The target is an ankyrin repeat domain-containing protein from Hyphomicrobiales.

Target sequence: MSAKAAPSARTGDSAGTARLNADLLQAAYLGDLPSVARAIDEGADIDCVHEQTGLSPLHIAVGTNNLALTKFFIDAGALIGPDRSGRWPTVIAAECRADENLCDYIVEEEAKLLHVK

Starting binder sequence: DLVESFKKLIRAIKEGNPEKIDKELEIFKKNMEEFLKELKKLEDEGDEEKKASIEIFLDFLRSIIKRFR

This is the structural model for those sequences.
């Protein structure tokens, strides 16, 4: 069950979910894979969006040039799609000057969505 | 082919060279259009997965054109 993105300033269970999502986003920025996995296991929304930047955990992994974390999110079923400004992960990788192996990896993953072999 | 042209476009964007981006974008667009023609030939079977793929292609292509034209 994905976390609710619409409610801001929550109480009760909504506040707990918002904290888990914040933990997930922070762990993604730090490249802390054990904390990422733990947050997801505890119920964080793998597709949650950092409100200030419009980035999901997958976008953050790509933008911080973290191939291992990027693979983790994709293998765990993260949504491959554009951020709030319309940048697909491939464009994020290019603009953040990610390593060629991450750029190639994410191009191939996006091509799979298009059913291109 | 389409995947290779996609990789070349992404590398051009990474380099930040507007002329190279324009060149690689035109090649990528041409390869996308040929791929979409192949998908359209299969559309007669009412394949919802192919329809979804076409919509994803169009959204992605529009986003790239909007950003890098």
């Amino acid at each position: 069950m994905s976390a609710k993105a619409a409610p801001s300033a929550r109480t009760g269970d909504s506040a707990g979910t918002a904290r888990l999502n914040a933990d997930l986003l922070q762990a993604a920025y730090l490249g802390d894979l054990p904390s990422v996995a733990r947050a997801i296991d505890e119920g964080a929304d793998i597709d949650c969006v950092h409100e200030q930047t419009g980035l999901s955990p997958l976008h953050i992994a790509v933008g911080t040039n973290n191939l291992a974390l990027t693979k983790f999110f994709i293998d765990a079923g993260a949504l491959i799609g554009p951020d709030r400004s319309g940048r697909w992960p491939t464009v994020i990788a290019a603009e953040c000057r990610a390593d060629e192996n991450l750029c190639d990896y994410i191009v191939e993953e996006e091509a799979k969505l298009l059913h291109v072999k | 082919d389409l995947v290779e042209s996609f990789k070349k476009l992404i590398r051009a964007i990474k380099e930040g060279n507007p002329e190279k981006i324009d060149k690689e974008l035109e090649i990528f667009k041409k390869n996308m259009e040929e791929f979409l023609k192949e998908l359209k030939k299969l559309e007669d079977e009412g394949d919802e997965e192919k329809k979804a793929s076409i919509e994803i292609f169009l959204d992605f292509l529009r986003s790239i054109i909007k950003r890098f034209r």

Every structure and binding effect described here is a computational prediction, not a measurement.

## Positions 49 and 57

The binder's third helix changes glutamate 49 to tyrosine and phenylalanine 57 to valine. Glu49 has no steady target contact, while Phe57 rests against the target's Leu114. Is predicted binding stronger or weaker?

Stronger, and this becomes the working design. Tyr49 makes no steady contact either, Val57 still meets Leu114, and the binder's Phe60 now reaches it too. The smaller valine may make room, though neither replacement is tested alone.

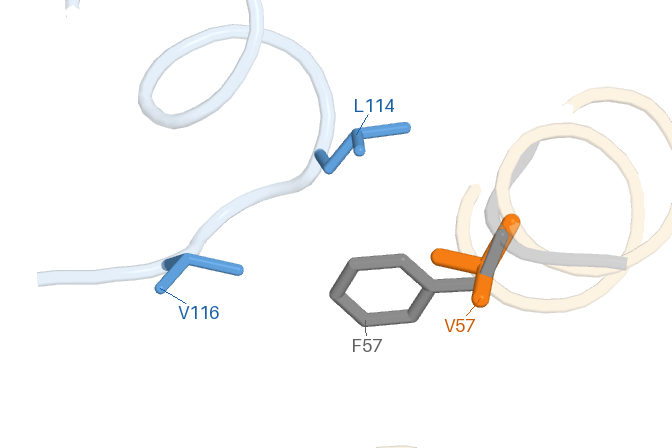
Phenylalanine 57 to valine beside target Leu114 and Val116, with the old side chain gray, the new one orange and the target blue. Here and below, any dashes link polar atoms that lie close in one sampled model; a bond that most other predictions lack is treated as absent in the text.

## Positions 64 and 67

Next come isoleucine 64 to valine and arginine 67 to isoleucine. Ile64 grazes the target's Val91; Arg67 lies against its like-charged Arg87 and forms a salt bridge with Glu95. Is affinity expected to increase?

No, a large decrease is expected, with no reliable bound structure. Isoleucine cannot form that bridge, which may contribute.

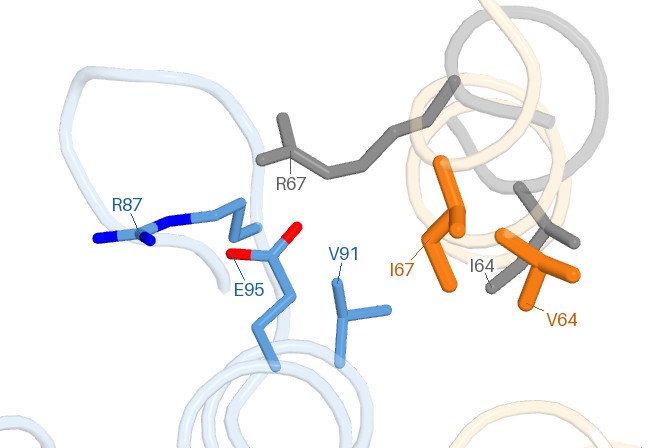
Arginine 67 to isoleucine and isoleucine 64 to valine, near target Arg87, Val91 and Glu95.

## Positions 10 and 64

This variant pairs isoleucine 10 to leucine with isoleucine 64 to valine. In the first helix, Ile10 nestles against the target's Thr90, Cys103 and Val107, while Ile64 brushes Val91. What verdict describes the predicted effect?

Collapse. The binder cannot be placed with confidence. Both replacements stay hydrophobic, so side-chain shape may matter.

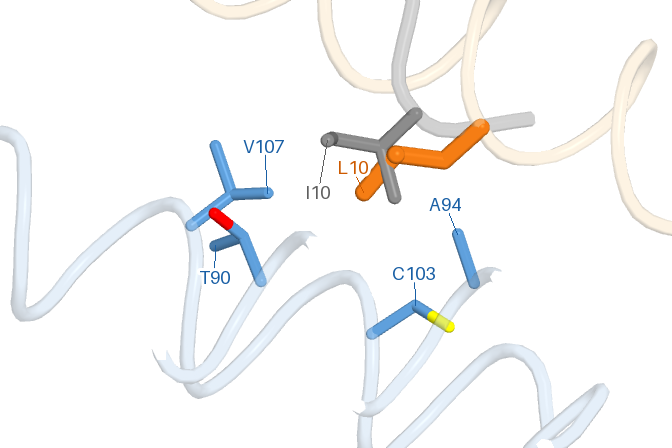
Isoleucine 10 to leucine among target Thr90, Ala94, Cys103 and Val107.

## Positions 10 and 53

How does modelled binding respond to isoleucine 10 to tyrosine with serine 53 to tryptophan? Ile10 meets the target's Thr90, Cys103 and Val107, and Ser53 hydrogen-bonds to its His115.

It erodes severely, leaving the binder's position uncertain. Either bulky ring could crowd the interface.

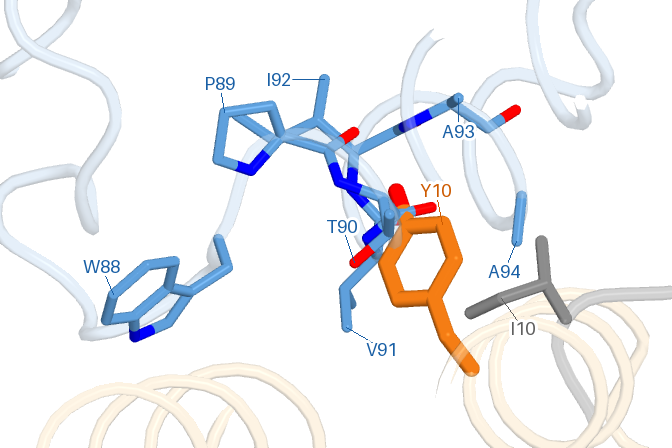
Isoleucine 10 to tyrosine, overlaid on the earlier pose, near target Thr90, Val91 and Ala94.

## Positions 6 and 64

Take phenylalanine 6 to leucine and isoleucine 64 to glutamine. Phe6 covers the target's Thr90 and Val107, and Ile64 just reaches Val91. Does predicted binding strengthen or weaken?

It weakens greatly, and no trustworthy complex emerges. Leucine offers less surface than the ring, and glutamine is polar; either may loosen the hydrophobic packing.

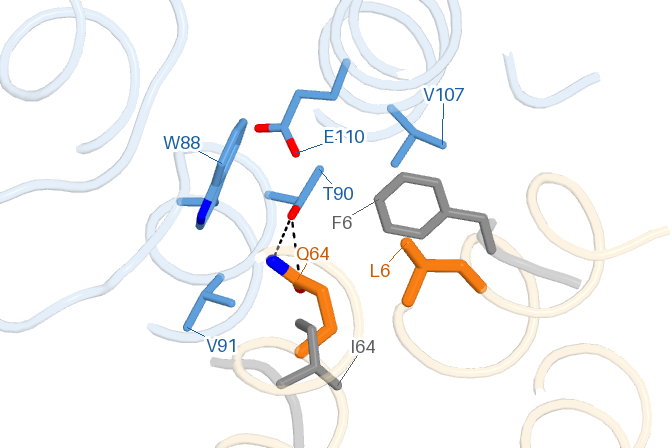
Isoleucine 64 to glutamine and phenylalanine 6 to leucine, near target Thr90, Val91 and Val107.

## Positions 7 and 56

The replacements here are lysine 7 to tyrosine and isoleucine 56 to arginine. Lys7 runs along the target's Asp104 and Val107 and pairs with Glu108, while Ile56 touches Leu114. Should we expect higher affinity?

No, expect it far lower, with no dependable docking. A likely explanation is that tyrosine forfeits a salt bridge while arginine puts charge beside a nonpolar side chain.

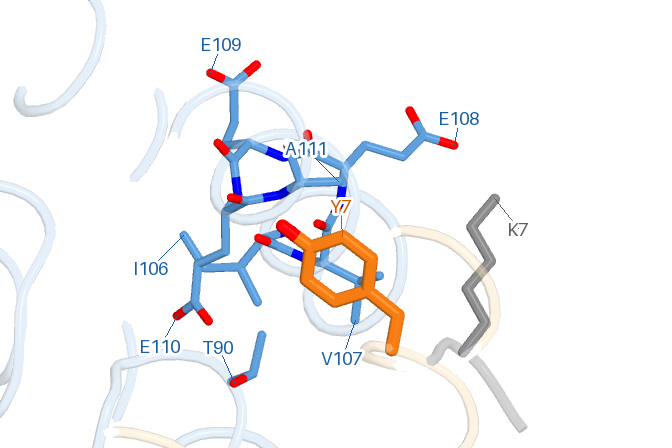
Lysine 7 to tyrosine, overlaid on the earlier pose, near target Val107 and Glu108.

## Positions 6 and 57

Now consider phenylalanine 6 to valine and valine 57 to alanine. Phe6 sits on the target's Thr90 and Val107, and Val57 on Leu114. What is the computed consequence?

Decline, and a steep one. The binder finds no convincing placement, perhaps because the shortened side chains leave gaps.

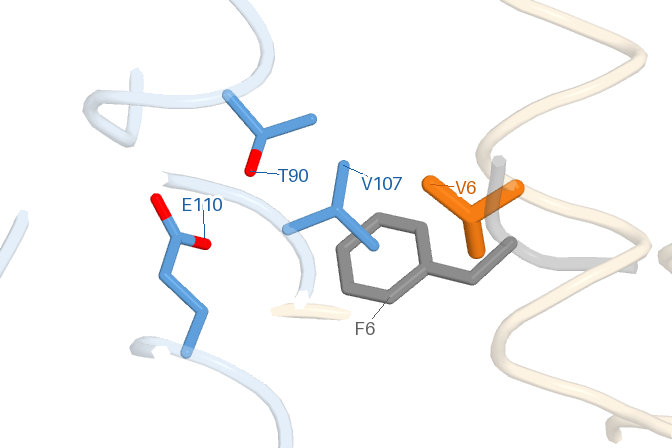
Phenylalanine 6 to valine beside target Thr90, Val107 and Glu110.

## Positions 11 and 68

Arg11 forms salt bridges with the target's Glu100 and Asp104, and Phe68 leans on its Val91. What do arginine 11 to methionine and phenylalanine 68 to leucine do to predicted binding?

They erode it sharply, and the bound arrangement is unresolved. Losing the positive charge, the ring or both could be responsible.

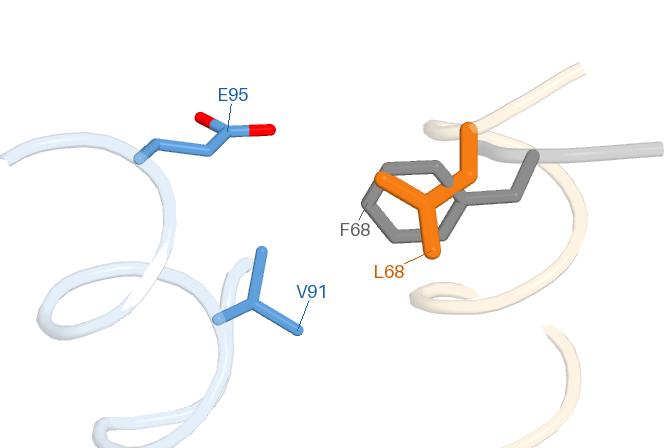
Phenylalanine 68 to leucine, overlaid on the earlier pose, near target Val91 and Glu95.

## Positions 11 and 60

This variant combines arginine 11 to glutamate with phenylalanine 60 to tryptophan. Arg11 pairs with the target's Glu100 and Asp104; Phe60 contacts its Trp88 and Leu114. Which fits the modelled binding, stronger or weaker?

Much weaker, without a credible complex. Glutamate probably repels the acidic patch, and the larger ring may fit poorly.

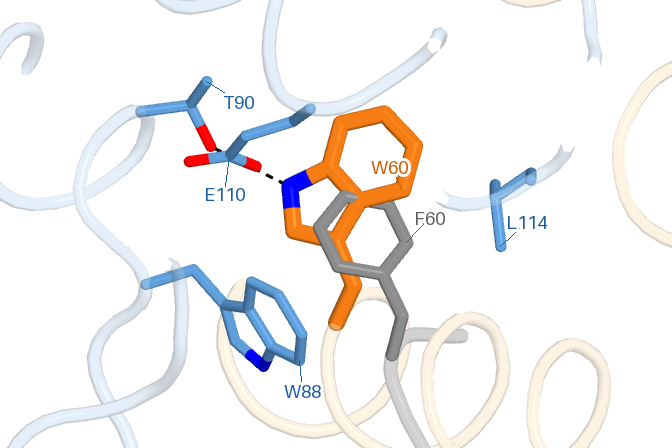
Phenylalanine 60 to tryptophan among target Trp88, Thr90, Glu110 and Leu114.

## Positions 6 and 68

Phe6 lies over the target's Thr90 and Val107, and Phe68 over Val91. Are phenylalanine 6 to threonine and phenylalanine 68 to valine expected to raise affinity?

No, a large drop is expected, and the binder's location is doubtful. Every smaller residue tried at position 6 accompanies such a loss, suggesting that the ring matters, although another replacement is always present.

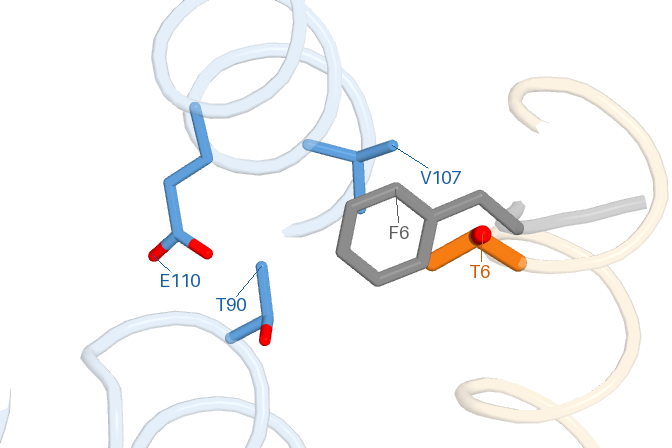
Phenylalanine 6 to threonine beside target Thr90, Val107 and Glu110.

## Positions 13 and 29

Next are isoleucine 13 to phenylalanine and, in the second helix, lysine 29 to glutamate. Ile13 touches the target's Ala94, while Lys29 has no lasting target contact. Which word sums up the predicted change?

Deterioration, by a wide margin. Phe13 reaches the target's Ala94 and Glu95, and the binder's Ile10, Lys14 and Ser63 gain contacts. However, Ile10 leaves target Val107, Phe68 leaves Val91, and Ser53 loses its hydrogen bond to His115. The larger ring may shift the whole binder.

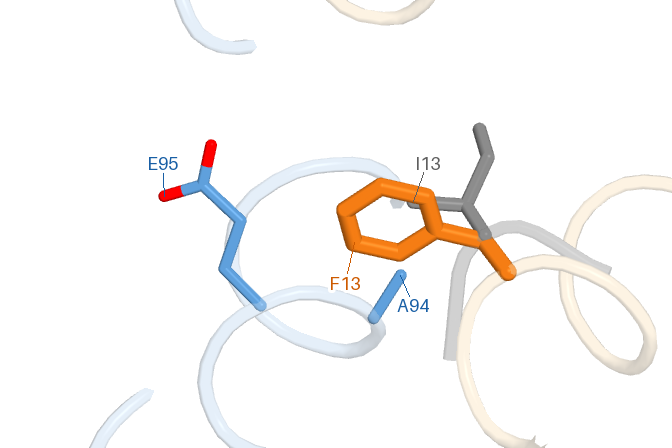
Isoleucine 13 to phenylalanine beside target Ala94 and Glu95.

## Positions 2 and 7

Leu2 meets the target's Val116, and Lys7 lies along its Asp104 and Val107 while bridging to Glu108. How do leucine 2 to isoleucine and lysine 7 to arginine affect computed binding?

They undermine it badly, leaving no firm pose. Both replacements are conservative, and the contacts do not explain the loss.

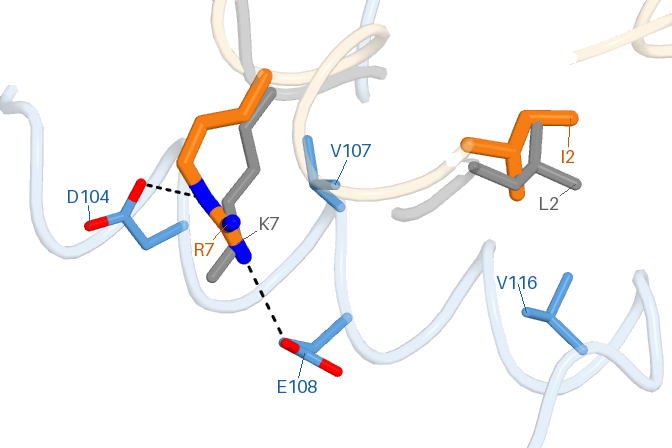
Lysine 7 to arginine and leucine 2 to isoleucine, near target Asp104, Val107, Glu108 and Val116.

## Positions 2 and 35

Consider leucine 2 to lysine with phenylalanine 35 to methionine. Leu2 touches the target's Val116, and Phe35, in the second helix, rests on its Leu114, His115 and Val116. Is the predicted grip stronger or weaker?

Stronger, so the working design takes both replacements. Met35 keeps the same partners, and Lys2 makes a backbone-to-backbone hydrogen bond with the target's Lys117. The binder's Val3 also reaches Lys117, and Phe6 gains contact with target Glu110 and Ala111. Flexible methionine may let the target's tail settle closer, but the two replacements are not separated.

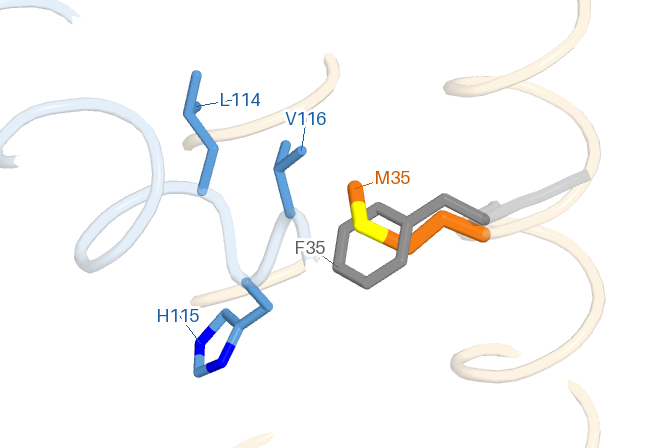
Phenylalanine 35 to methionine against target Leu114, His115 and Val116.

## Positions 53 and 60

Ser53 hydrogen-bonds to the target's His115, and Phe60 contacts its Trp88 and Leu114. Is an affinity gain expected from serine 53 to asparagine with phenylalanine 60 to asparagine?

No, a decrease is expected. Asn53 touches His115 without the hydrogen bond, while Asn60 keeps the old partners and hydrogen-bonds to target Glu110. The binder's Phe6 loses target Ala111 and Leu114, and its Met32 loses Val116. The new polar bond apparently cannot offset these losses.

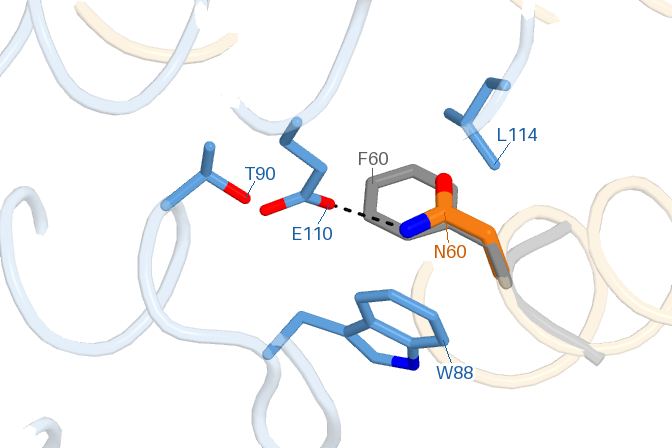
Phenylalanine 60 to asparagine among target Trp88, Thr90, Glu110 and Leu114.

## Positions 13 and 49

Here we have isoleucine 13 to alanine and tyrosine 49 to glutamate. Ile13 meets the target's Ala94, and by now Tyr49 rests on and hydrogen-bonds to its His115. What verdict captures the modelled result?

Breakdown. No reliable complex forms. Alanine may be too short to reach Ala94, and restoring glutamate removes the ring from His115.

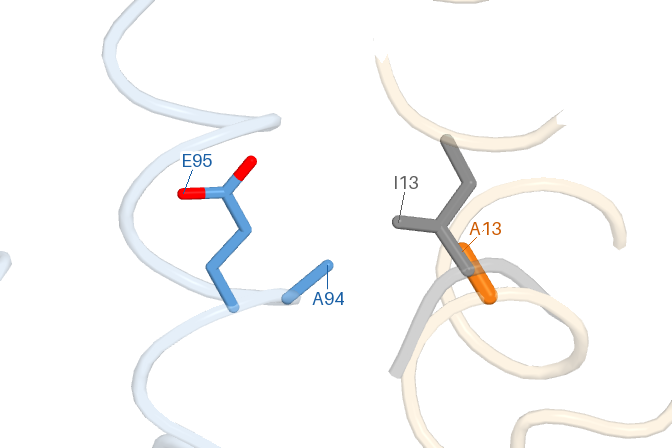
Isoleucine 13 to alanine beside target Ala94 and Glu95.

## Positions 10 and 22

Ile10 fits against the target's Thr90, Cys103 and Val107, whereas Asp22 has no steady target contact. What happens to predicted binding with isoleucine 10 to leucine and aspartate 22 to glutamate?

It falls sharply, with no clear placement. Leu10 has now fared poorly with different companions, suggesting that this patch prefers isoleucine's branching.

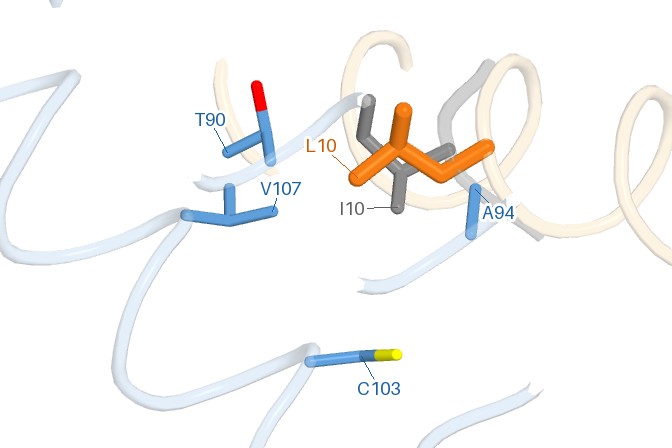
Isoleucine 10 to leucine among target Thr90, Ala94, Cys103 and Val107.

## What the predictions favor

The best design carries Lys2, Met35, Tyr49 and Val57. Its interface is modelled confidently, and its predicted binding is far better than the starting design's.

Final sequence: DKVESFKKLIRAIKEGNPEKIDKELEIFKKNMEEMLKELKKLEDEGDEYKKASIEIVLDFLRSIIKRFR

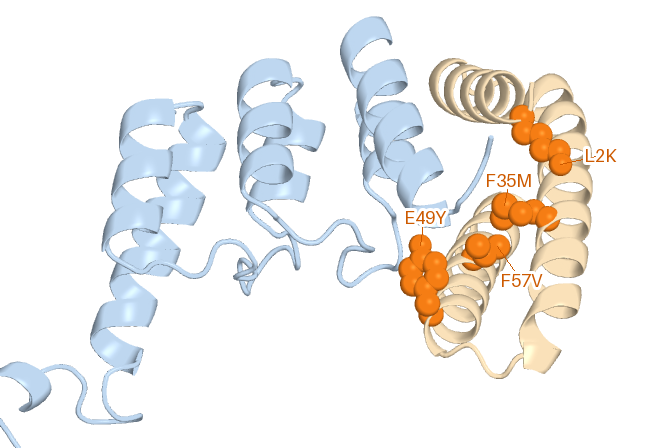
The final complex, with the target pale blue, the binder pale orange and side chains that differ from the start as orange spheres.

Because replacements come in pairs, each position's preference is an inference. The predictions favor a fitted hydrophobic face: binder Phe6 and Ile10 over target Thr90 and Val107, Ile13 on Ala94, Phe60 on Trp88 and Leu114, and Ile64 and Phe68 on Val91. Around it they favor positive charges, with binder Lys7 facing target Glu108, Arg11 facing Glu100 and Asp104, and Arg67 facing Glu95.

The target's tail, from Leu114 to Lys117, appears to suit modest nonpolar side chains at binder positions 35 and 57, hydrogen bonding from Tyr49 and Ser53, and a backbone contact from Lys2. The predictions argue against removing salt bridges, shrinking the rings at binder positions 6, 60 and 68, or reshaping its isoleucines at 10, 13 and 64, even conservatively.